# Nanobody variants against the ribonuclease P protein component from Cytophagia

Target, the ribonuclease P protein component: MKFTFQKSERLTQVKIIDTLFQKDSRNVAQRFVYPFRVLYQFNAQPLELPQILISVPKRKFKKAVDRNLIKRRIREAYRLNKAIHLVEGKEKLPDYMAFVYIASTIEPFERINKKMQQVLQEFSNTEKDATTTS

Starting binder, a 122-residue nanobody (VHH): QLQLVESGGGLVQPGGSLRLSCEASGFTVSGKYFGWYRQAPGKQRELVAFILDDDSTYYADSVKGRFTISRDNAKNTVYLQMNSLRPEDTAIYYCATAVRLSPSSPRLKAYWGKGTPVTVSS

Predicted structure:
Amino acid sequence: MKFTFQKSERLTQVKIIDTLFQKDSRNVAQRFVYPFRVLYQFNAQPLELPQILISVPKRKFKKAVDRNLIKRRIREAYRLNKAIHLVEGKEKLPDYMAFVYIASTIEPFERINKKMQQVLQEFSNTEKDATTTS
Amino acid sequence: QLQLVESGGGLVQPGGSLRLSCEASGFTVSGKYFGWYRQAPGKQRELVAFILDDDSTYYADSVKGRFTISRDNAKNTVYLQMNSLRPEDTAIYYCATAVRLSPSSPRLKAYWGKGTPVTVSS
């Protein structure tokens, strides 16, 4: 199976994952763009590519096949929108991102894709305003 | 030296067809992202179609069903087949990609062609 998403883009480091999900982490922020809750962190030394993790809660989706479908749609949407972002010269994405799926339904790819575009575009806008967090 | 050269633009009547070509030199098109963008007078440049490293494709809603992006690795060329053309498709069309500066470089650089004009007019 051809996989469109590089292994180096997977966030697997336990300490980083723990930091992203820990309450009161100083360098971690969050953003809500339904169907996502996005937890993110910028490094002092930027990574070459962002590392991401996708979380689909077992509480809402009991069947593994459903969770894997949602994860696949989110990965595909991320891959497309990151590629567009790179071509357009929009390079300021967080180094670590966790995409937490907060919807109670299996959203179609078209909706997931459109909202992923919004998430990545908002990071570009936030980077322009990074010196002033009111 | 890495270059993208677009061709195939021109004047065409509404309902007509054109095929745009984007020929790459200095690198191979295989396994690369490519986008076709367009810019009409007084408007911002907009994405028209995109082809990913595995040939998966994406289209803007305004062109879906009428335009097709494709890749020919043997000719080192990416195409945009434009059917059922409308006056609102009038624009300069650009091909773009992002590649590593060298095999060992972690940095990517975007490359844009110079554009090929398309005019749809009676």

The site centred on a helical stretch of the target, where Leu80, Ala83, Ile84, Leu86 and Val87 formed a nonpolar surface flanked by Arg79 and Glu88. The starting binder covered it with Tyr33 from CDR1, Phe50, Leu52 and Tyr58 from CDR2, Leu108 and Ala110 from CDR3, and the framework residues Tyr37 and Leu47. Binder Asp53 and Asp54 formed salt bridges with target Arg79.

Residues are numbered sequentially along each chain, not by an antibody scheme. All structures and binding effects here were model predictions, and experiments might show something different.

## 1. Ala110Trp

Applied to the starting design, Ala110Trp was predicted to disfavor binding. Binder Ala110, in CDR3, had rested its methyl group against target Val87. With tryptophan there, the binder could not be placed reliably on the target, possibly because the indole ring needed more room than this spot offered. The starting design was retained.

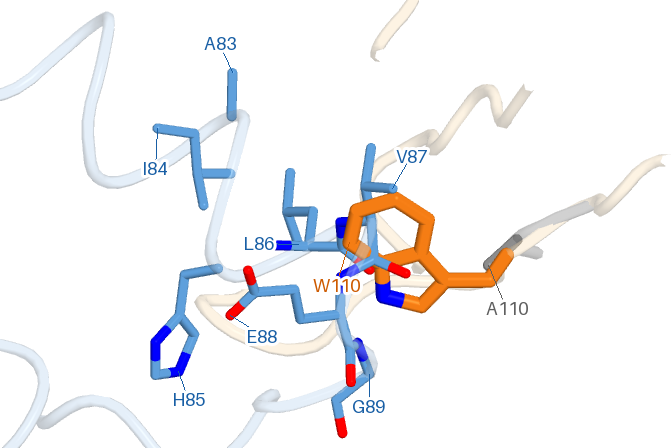
Ala110Trp laid onto the earlier design's pose, with the old side chain in gray, the new one in orange and target residues Ala83 through Gly89 in blue. Throughout, dashed lines are the polar contacts of just the one model drawn; only those that persist from model to model count as bonds in the text.

## 2. Phe50Tyr

Phe50Tyr was notable because it greatly impaired predicted binding. In CDR2, Phe50 had sat at the middle of the nonpolar surface, touching target Leu80, Ala83, Ile84 and Val87. The mutant gave no dependable model of the complex. Tyrosine adds only a hydroxyl, but burying that group among hydrocarbon side chains probably cost both space and hydration. The change was dropped.

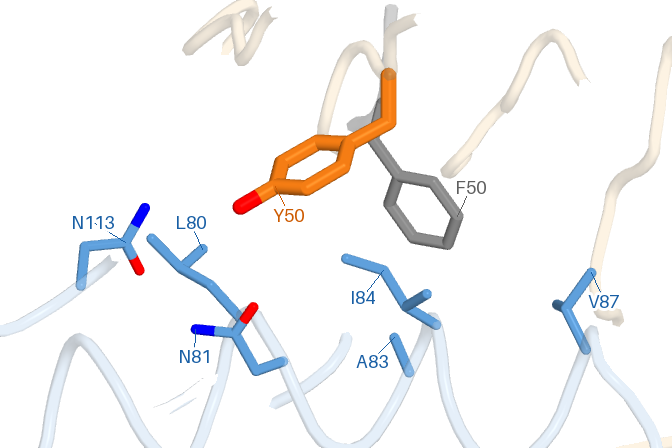
Phe50Tyr with target residues including Leu80, Ala83, Ile84 and Val87.

## 3. Phe50Thr

The Phe50Thr mutant, set against the starting design, was modelled as a far weaker binder. Its position on the target was uncertain, and a short, partly polar threonine could hardly span target Leu80 to Val87 as the phenyl ring had. Together with the tyrosine result, this suggested that binder position 50 needed a side chain both large and fully nonpolar. Phe50 stayed.

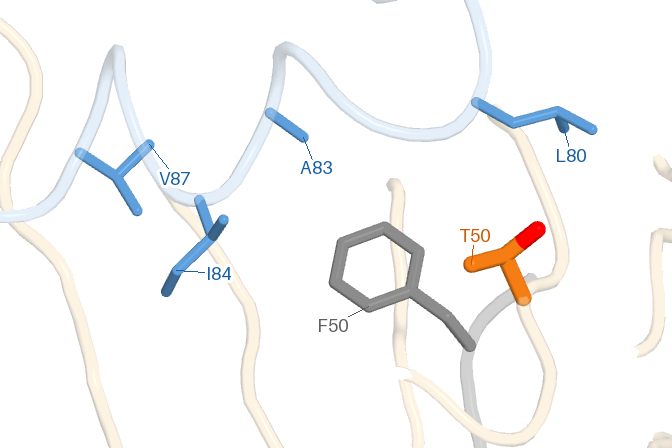
Phe50Thr with target Leu80, Ala83, Ile84 and Val87.

## 4. Ala110Ser

Ala110Ser was expected to bind far more tightly than the starting design. Where alanine had offered only nonpolar contact with target Val87, serine hydrogen-bonded to the backbone of target Leu86, Val87 and Gly89. The target helix gave way to a loop here, and backbone groups at a helix end often lack partners. A small hydroxyl-bearing side chain plausibly satisfied them without crowding. This mutant became the best design so far, and Ser110 was carried forward.

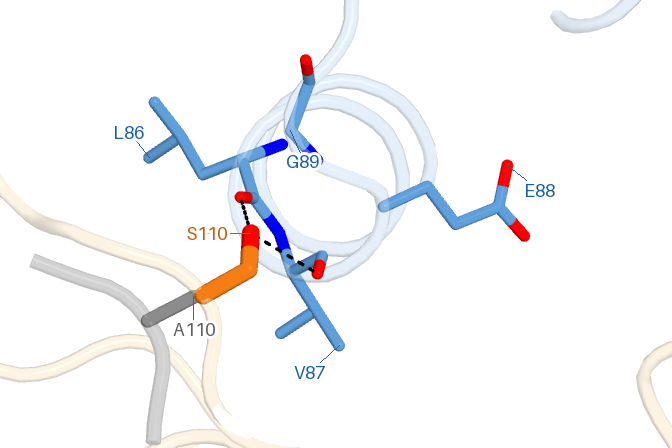
Ala110Ser with target Leu86, Val87, Glu88 and Gly89.

## 5. Leu52Gln

Mutant Leu52Gln showed a large loss in computed affinity relative to the Ser110 design. Binder Leu52, in CDR2, had lain against target Leu80, whereas the glutamine version had no trustworthy docked arrangement. The two side chains are broadly similar in size, so the likely cost was putting a polar amide against a nonpolar surface. Leucine was kept.

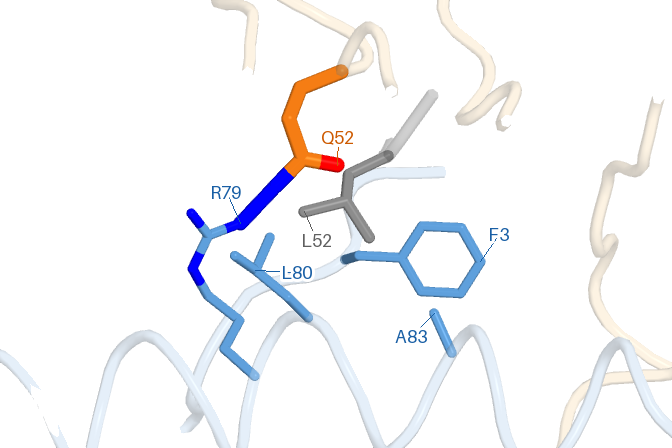
Leu52Gln with target Phe3, Arg79, Leu80 and Ala83.

## 6. Pro106Leu

Introduced into the best design so far, Pro106Leu strongly disfavored binding in the model. Both proline and leucine at this CDR3 position contacted target Glu48, and in the mutant binder Leu52 also reached target Arg79. These contacts did not explain the loss. Proline may have held the loop in a useful shape, and it was retained.

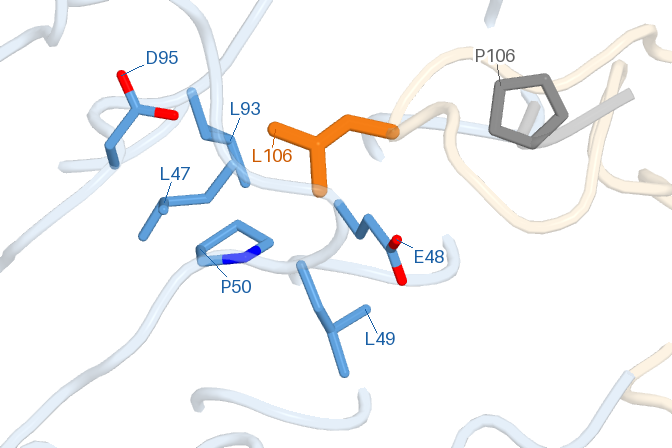
Pro106Leu, with the old binder laid onto the new pose, near target residues including Leu47, Glu48, Leu49 and Pro50.

## 7. Ser110Arg

Ser110Arg merited a look because it sharply impaired predicted binding. Serine's hydrogen bonds to the backbone of target Leu86, Val87 and Gly89 gave way to a complex that could not be modelled with confidence. Although target Glu88 offered an opposite charge nearby, arginine was probably too long for such a close approach to the backbone. The change was not adopted.

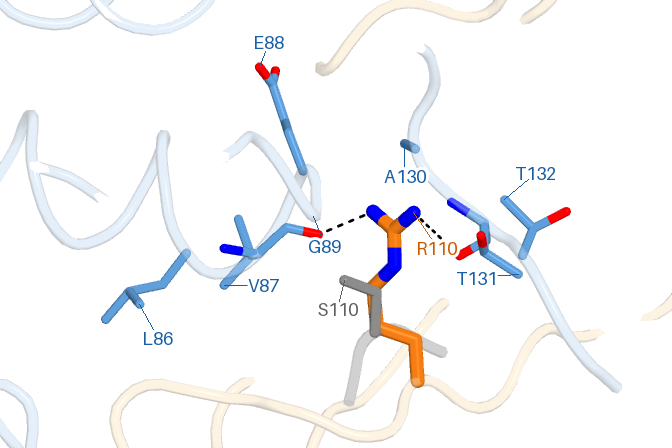
Ser110Arg with target Leu86 through Gly89 and Ala130 through Thr132.

## 8. Ala96Val

Compared with the best design so far, the Ala96Val mutant was a much weaker predicted binder. Either residue at this position, at the base of CDR3, only grazed target Val87, but with valine the binder shifted. Its Phe50 lost contact with target Ala83 and Val87, its Tyr33 moved from target Ala83 to Phe3 and Val87, and its Asp53 met target Lys2. The added bulk seemed to act indirectly, by displacing the central aromatic contacts. Ala96 stayed.

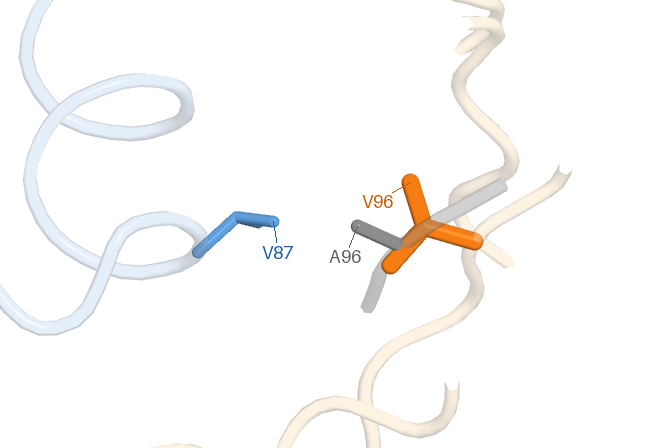
Ala96Val with target Val87.

## 9. Thr97Asn

Thr97Asn was expected to bind far more loosely than the best design so far. Binder Thr97, also in CDR3, had made only glancing contact with target Val87, and the mutant could not be docked reliably. So slight a contact did not account for the result. Threonine's branched side chain favors extended backbone and may have supported the base of the loop. The change was discarded.

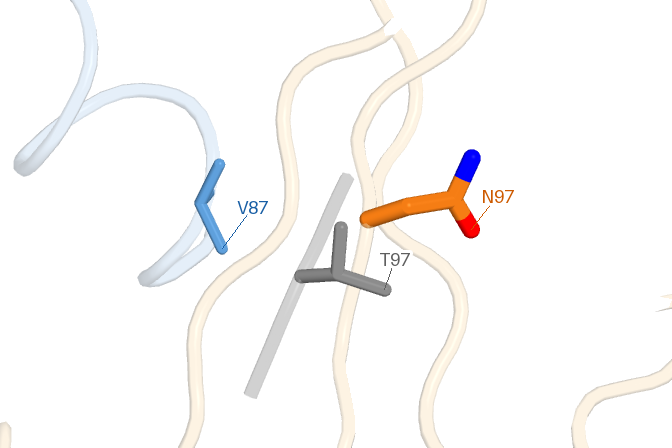
Thr97Asn with target Val87.

## 10. Ser110Lys

Mutant Ser110Lys gave a large drop in predicted affinity. Lysine kept the hydrogen bond to the backbone of target Val87, leaned on that residue and formed a salt bridge with target Glu88, but lost serine's bonds to Leu86 and Gly89. The binder also shifted: its Phe50 left target Ala83 and Val87, its Tyr33 traded target Ala83 for Phe3 and Val87, and its Leu52 reached target Phe3. The new charge pair apparently could not repay the disturbed packing, and Ser110 was kept.

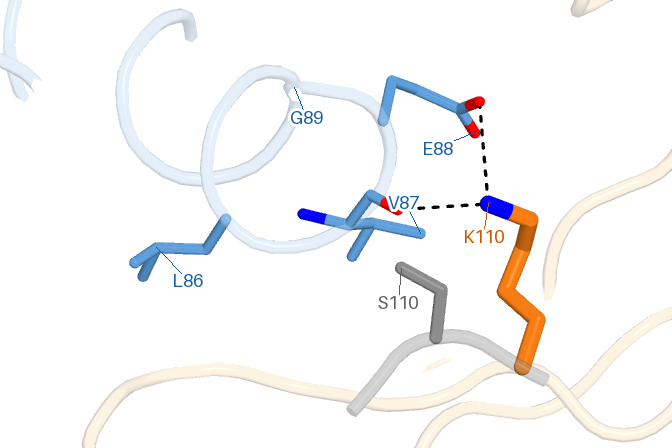
Ser110Lys with target Leu86, Val87, Glu88 and Gly89.

## 11. Tyr58Ser

Applied to the best design so far, Tyr58Ser was computed to disfavor binding heavily. The ring of binder Tyr58, in CDR2, had covered part of target Leu80, and with serine no reliable binding geometry emerged. Serine retains a hydroxyl but offers little nonpolar surface, so the ring was probably the part that mattered. Tyrosine remained.

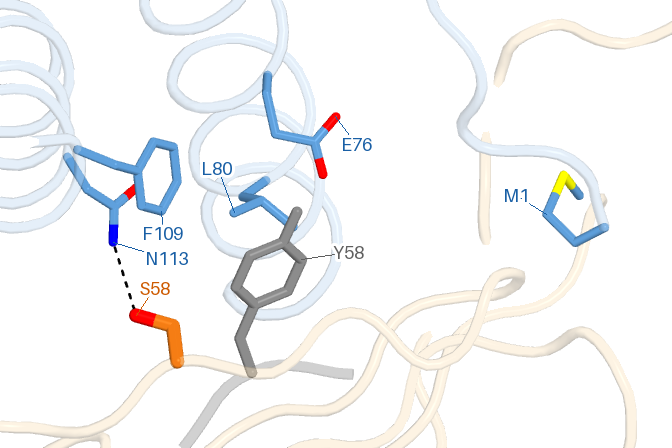
Tyr58Ser with target Met1, Glu76, Leu80, Phe109 and Asn113.

## 12. Leu101Pro

Leu101Pro was notable because it improved predicted binding. Neither leucine nor proline at this CDR3 position made lasting contact with the target, and binder Pro106 lost its contact with target Glu48, so the contacts did not explain the gain. Proline restricts backbone rotation and may have biased the loop toward its bound shape. The change was carried forward, making Leu101Pro/Ala110Ser the best design so far.

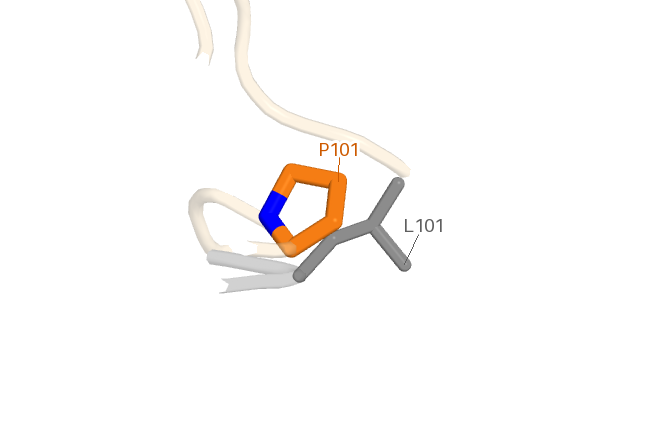
Leu101Pro, with no target residue close enough to be drawn.

## 13. Ser110Pro

The Ser110Pro mutant, set against Leu101Pro/Ala110Ser, was a weaker binder in the model. In that parent, binder Ser110 hydrogen-bonded to the target backbone at Val87. Proline instead sat against target Gly89. It is compact but cannot donate a hydrogen bond, which was a likely reason for the loss. Serine was retained.

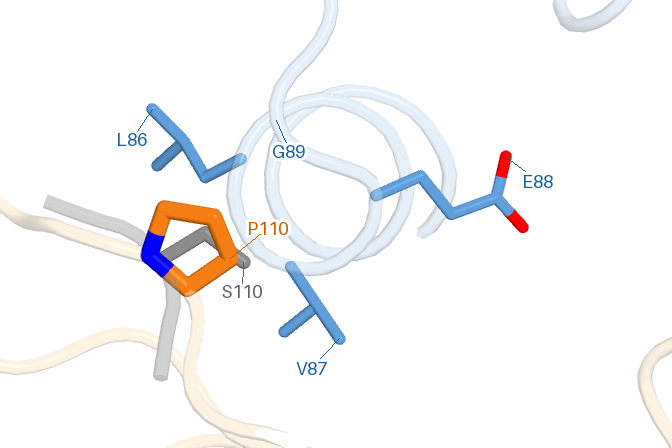
Ser110Pro with target Leu86, Val87, Glu88 and Gly89.

## 14. Ser110Thr

Ser110Thr was expected to bind much more loosely than the best design so far. Threonine has a hydroxyl that could in principle have replaced serine's bond to the backbone of target Val87, yet the mutant had no well-defined placement. Its extra methyl group may have crowded the helix end or turned the hydroxyl away. The change was dropped.

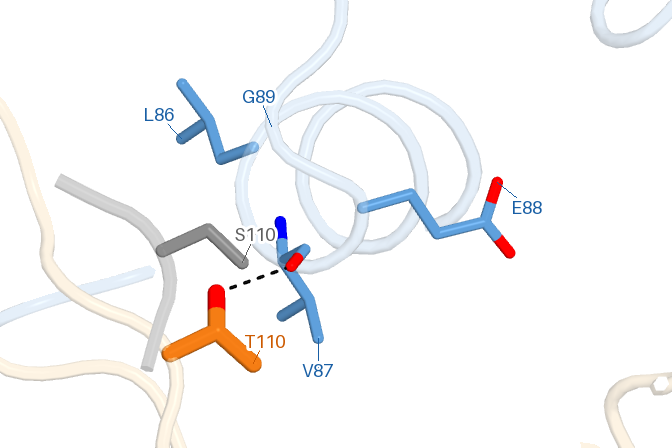
Ser110Thr with target Leu86, Val87, Glu88 and Gly89.

## 15. Leu52Tyr

Mutant Leu52Tyr showed a large loss in modelled affinity. Tyrosine still touched target Leu80, as leucine had, but elsewhere binder Arg107 came close to the similarly charged target Lys92. That repulsion may have contributed, as may a poorer fit of the larger ring. With glutamine also disfavored, binder position 52 appeared to suit a medium-sized aliphatic side chain, and Leu52 stayed.

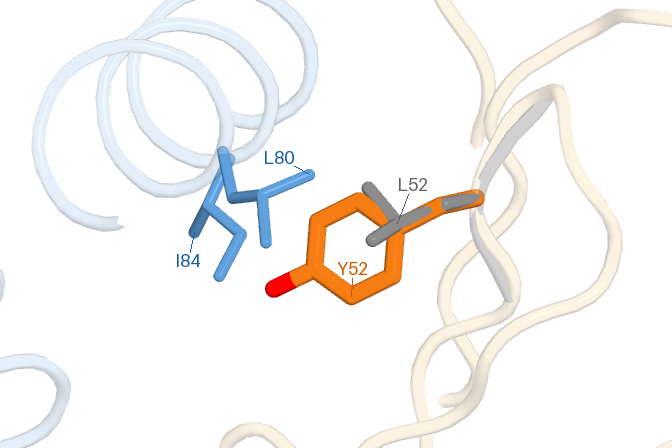
Leu52Tyr, with the old binder laid onto the new pose, beside target Leu80 and Ile84.

## 16. Arg100Phe

Introduced into the best design so far, Arg100Phe was predicted to disfavor binding. Binder Arg100, in CDR3, had formed a salt bridge with Glu48 in a target loop. Phenylalanine only brushed that residue and had no charge to offer its carboxylate, which probably accounted for the loss. Arginine was kept.

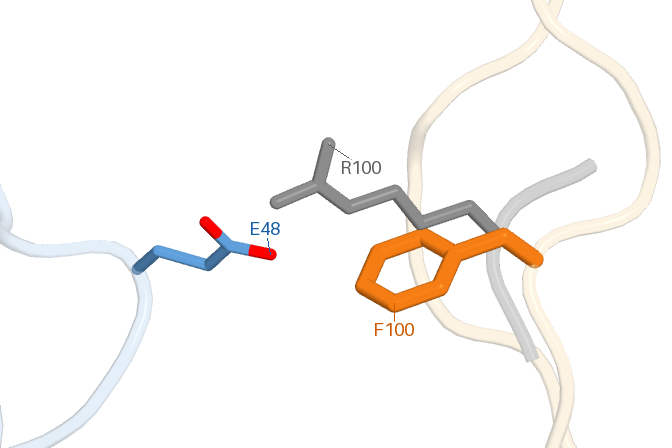
Arg100Phe with target Glu48.

## The final design

The best design overall was Leu101Pro/Ala110Ser. It was predicted to bind far better than the starting design, and its interface was modelled with confidence.

Final sequence: QLQLVESGGGLVQPGGSLRLSCEASGFTVSGKYFGWYRQAPGKQRELVAFILDDDSTYYADSVKGRFTISRDNAKNTVYLQMNSLRPEDTAIYYCATAVRPSPSSPRLKSYWGKGTPVTVSS

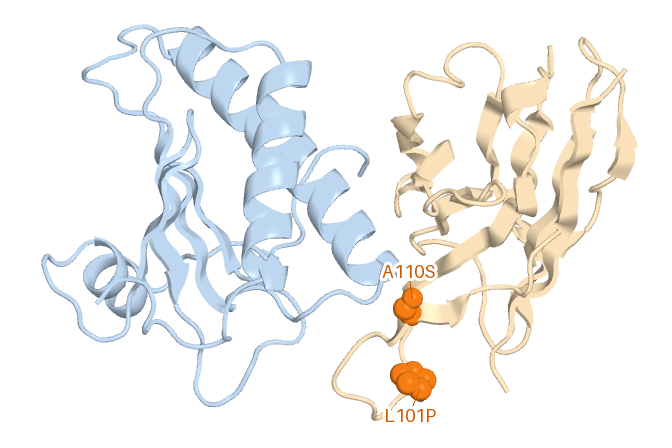
The whole final complex, with the target in pale blue, the binder in pale orange and the side chains of Leu101Pro/Ala110Ser as orange spheres.

## What this target wants from a binder

The predictions favored a closely fitted nonpolar centre. Binder Phe50 lay over target Ala83, Ile84 and Val87, while binder Leu52 and Tyr58 covered target Leu80. The preferred side chains were a plain aromatic ring at 50, a medium aliphatic group at 52 and a ring over a small polar group at 58. Binder Tyr33, Tyr37, Leu47, Ala98 and Leu108 extended this surface, with the tyrosines hydrogen-bonding to target Lys82 and Glu88 respectively, though none of these was varied.

At the end of the target helix, the predictions favored a small, unbranched hydrogen-bond donor, binder Ser110, facing the backbone of target Val87. At the edges they favored complementary charge, with binder Arg100 opposite target Glu48. The pairing of binder Asp53 and Asp54 with target Arg79 followed the same pattern but was not tested. Within CDR3, Ala96, Thr97, Pro101 and Pro106 were each preferred to the alternative tried, possibly for their effect on loop shape.

The changes to avoid, on these predictions, were adding polar groups to the nonpolar centre, trimming its rings, and adding bulk or branching at binder positions 96 and 110. New contacts, even a salt bridge, did not rescue the mutants in which binder Phe50 had moved off target Ala83 and Val87.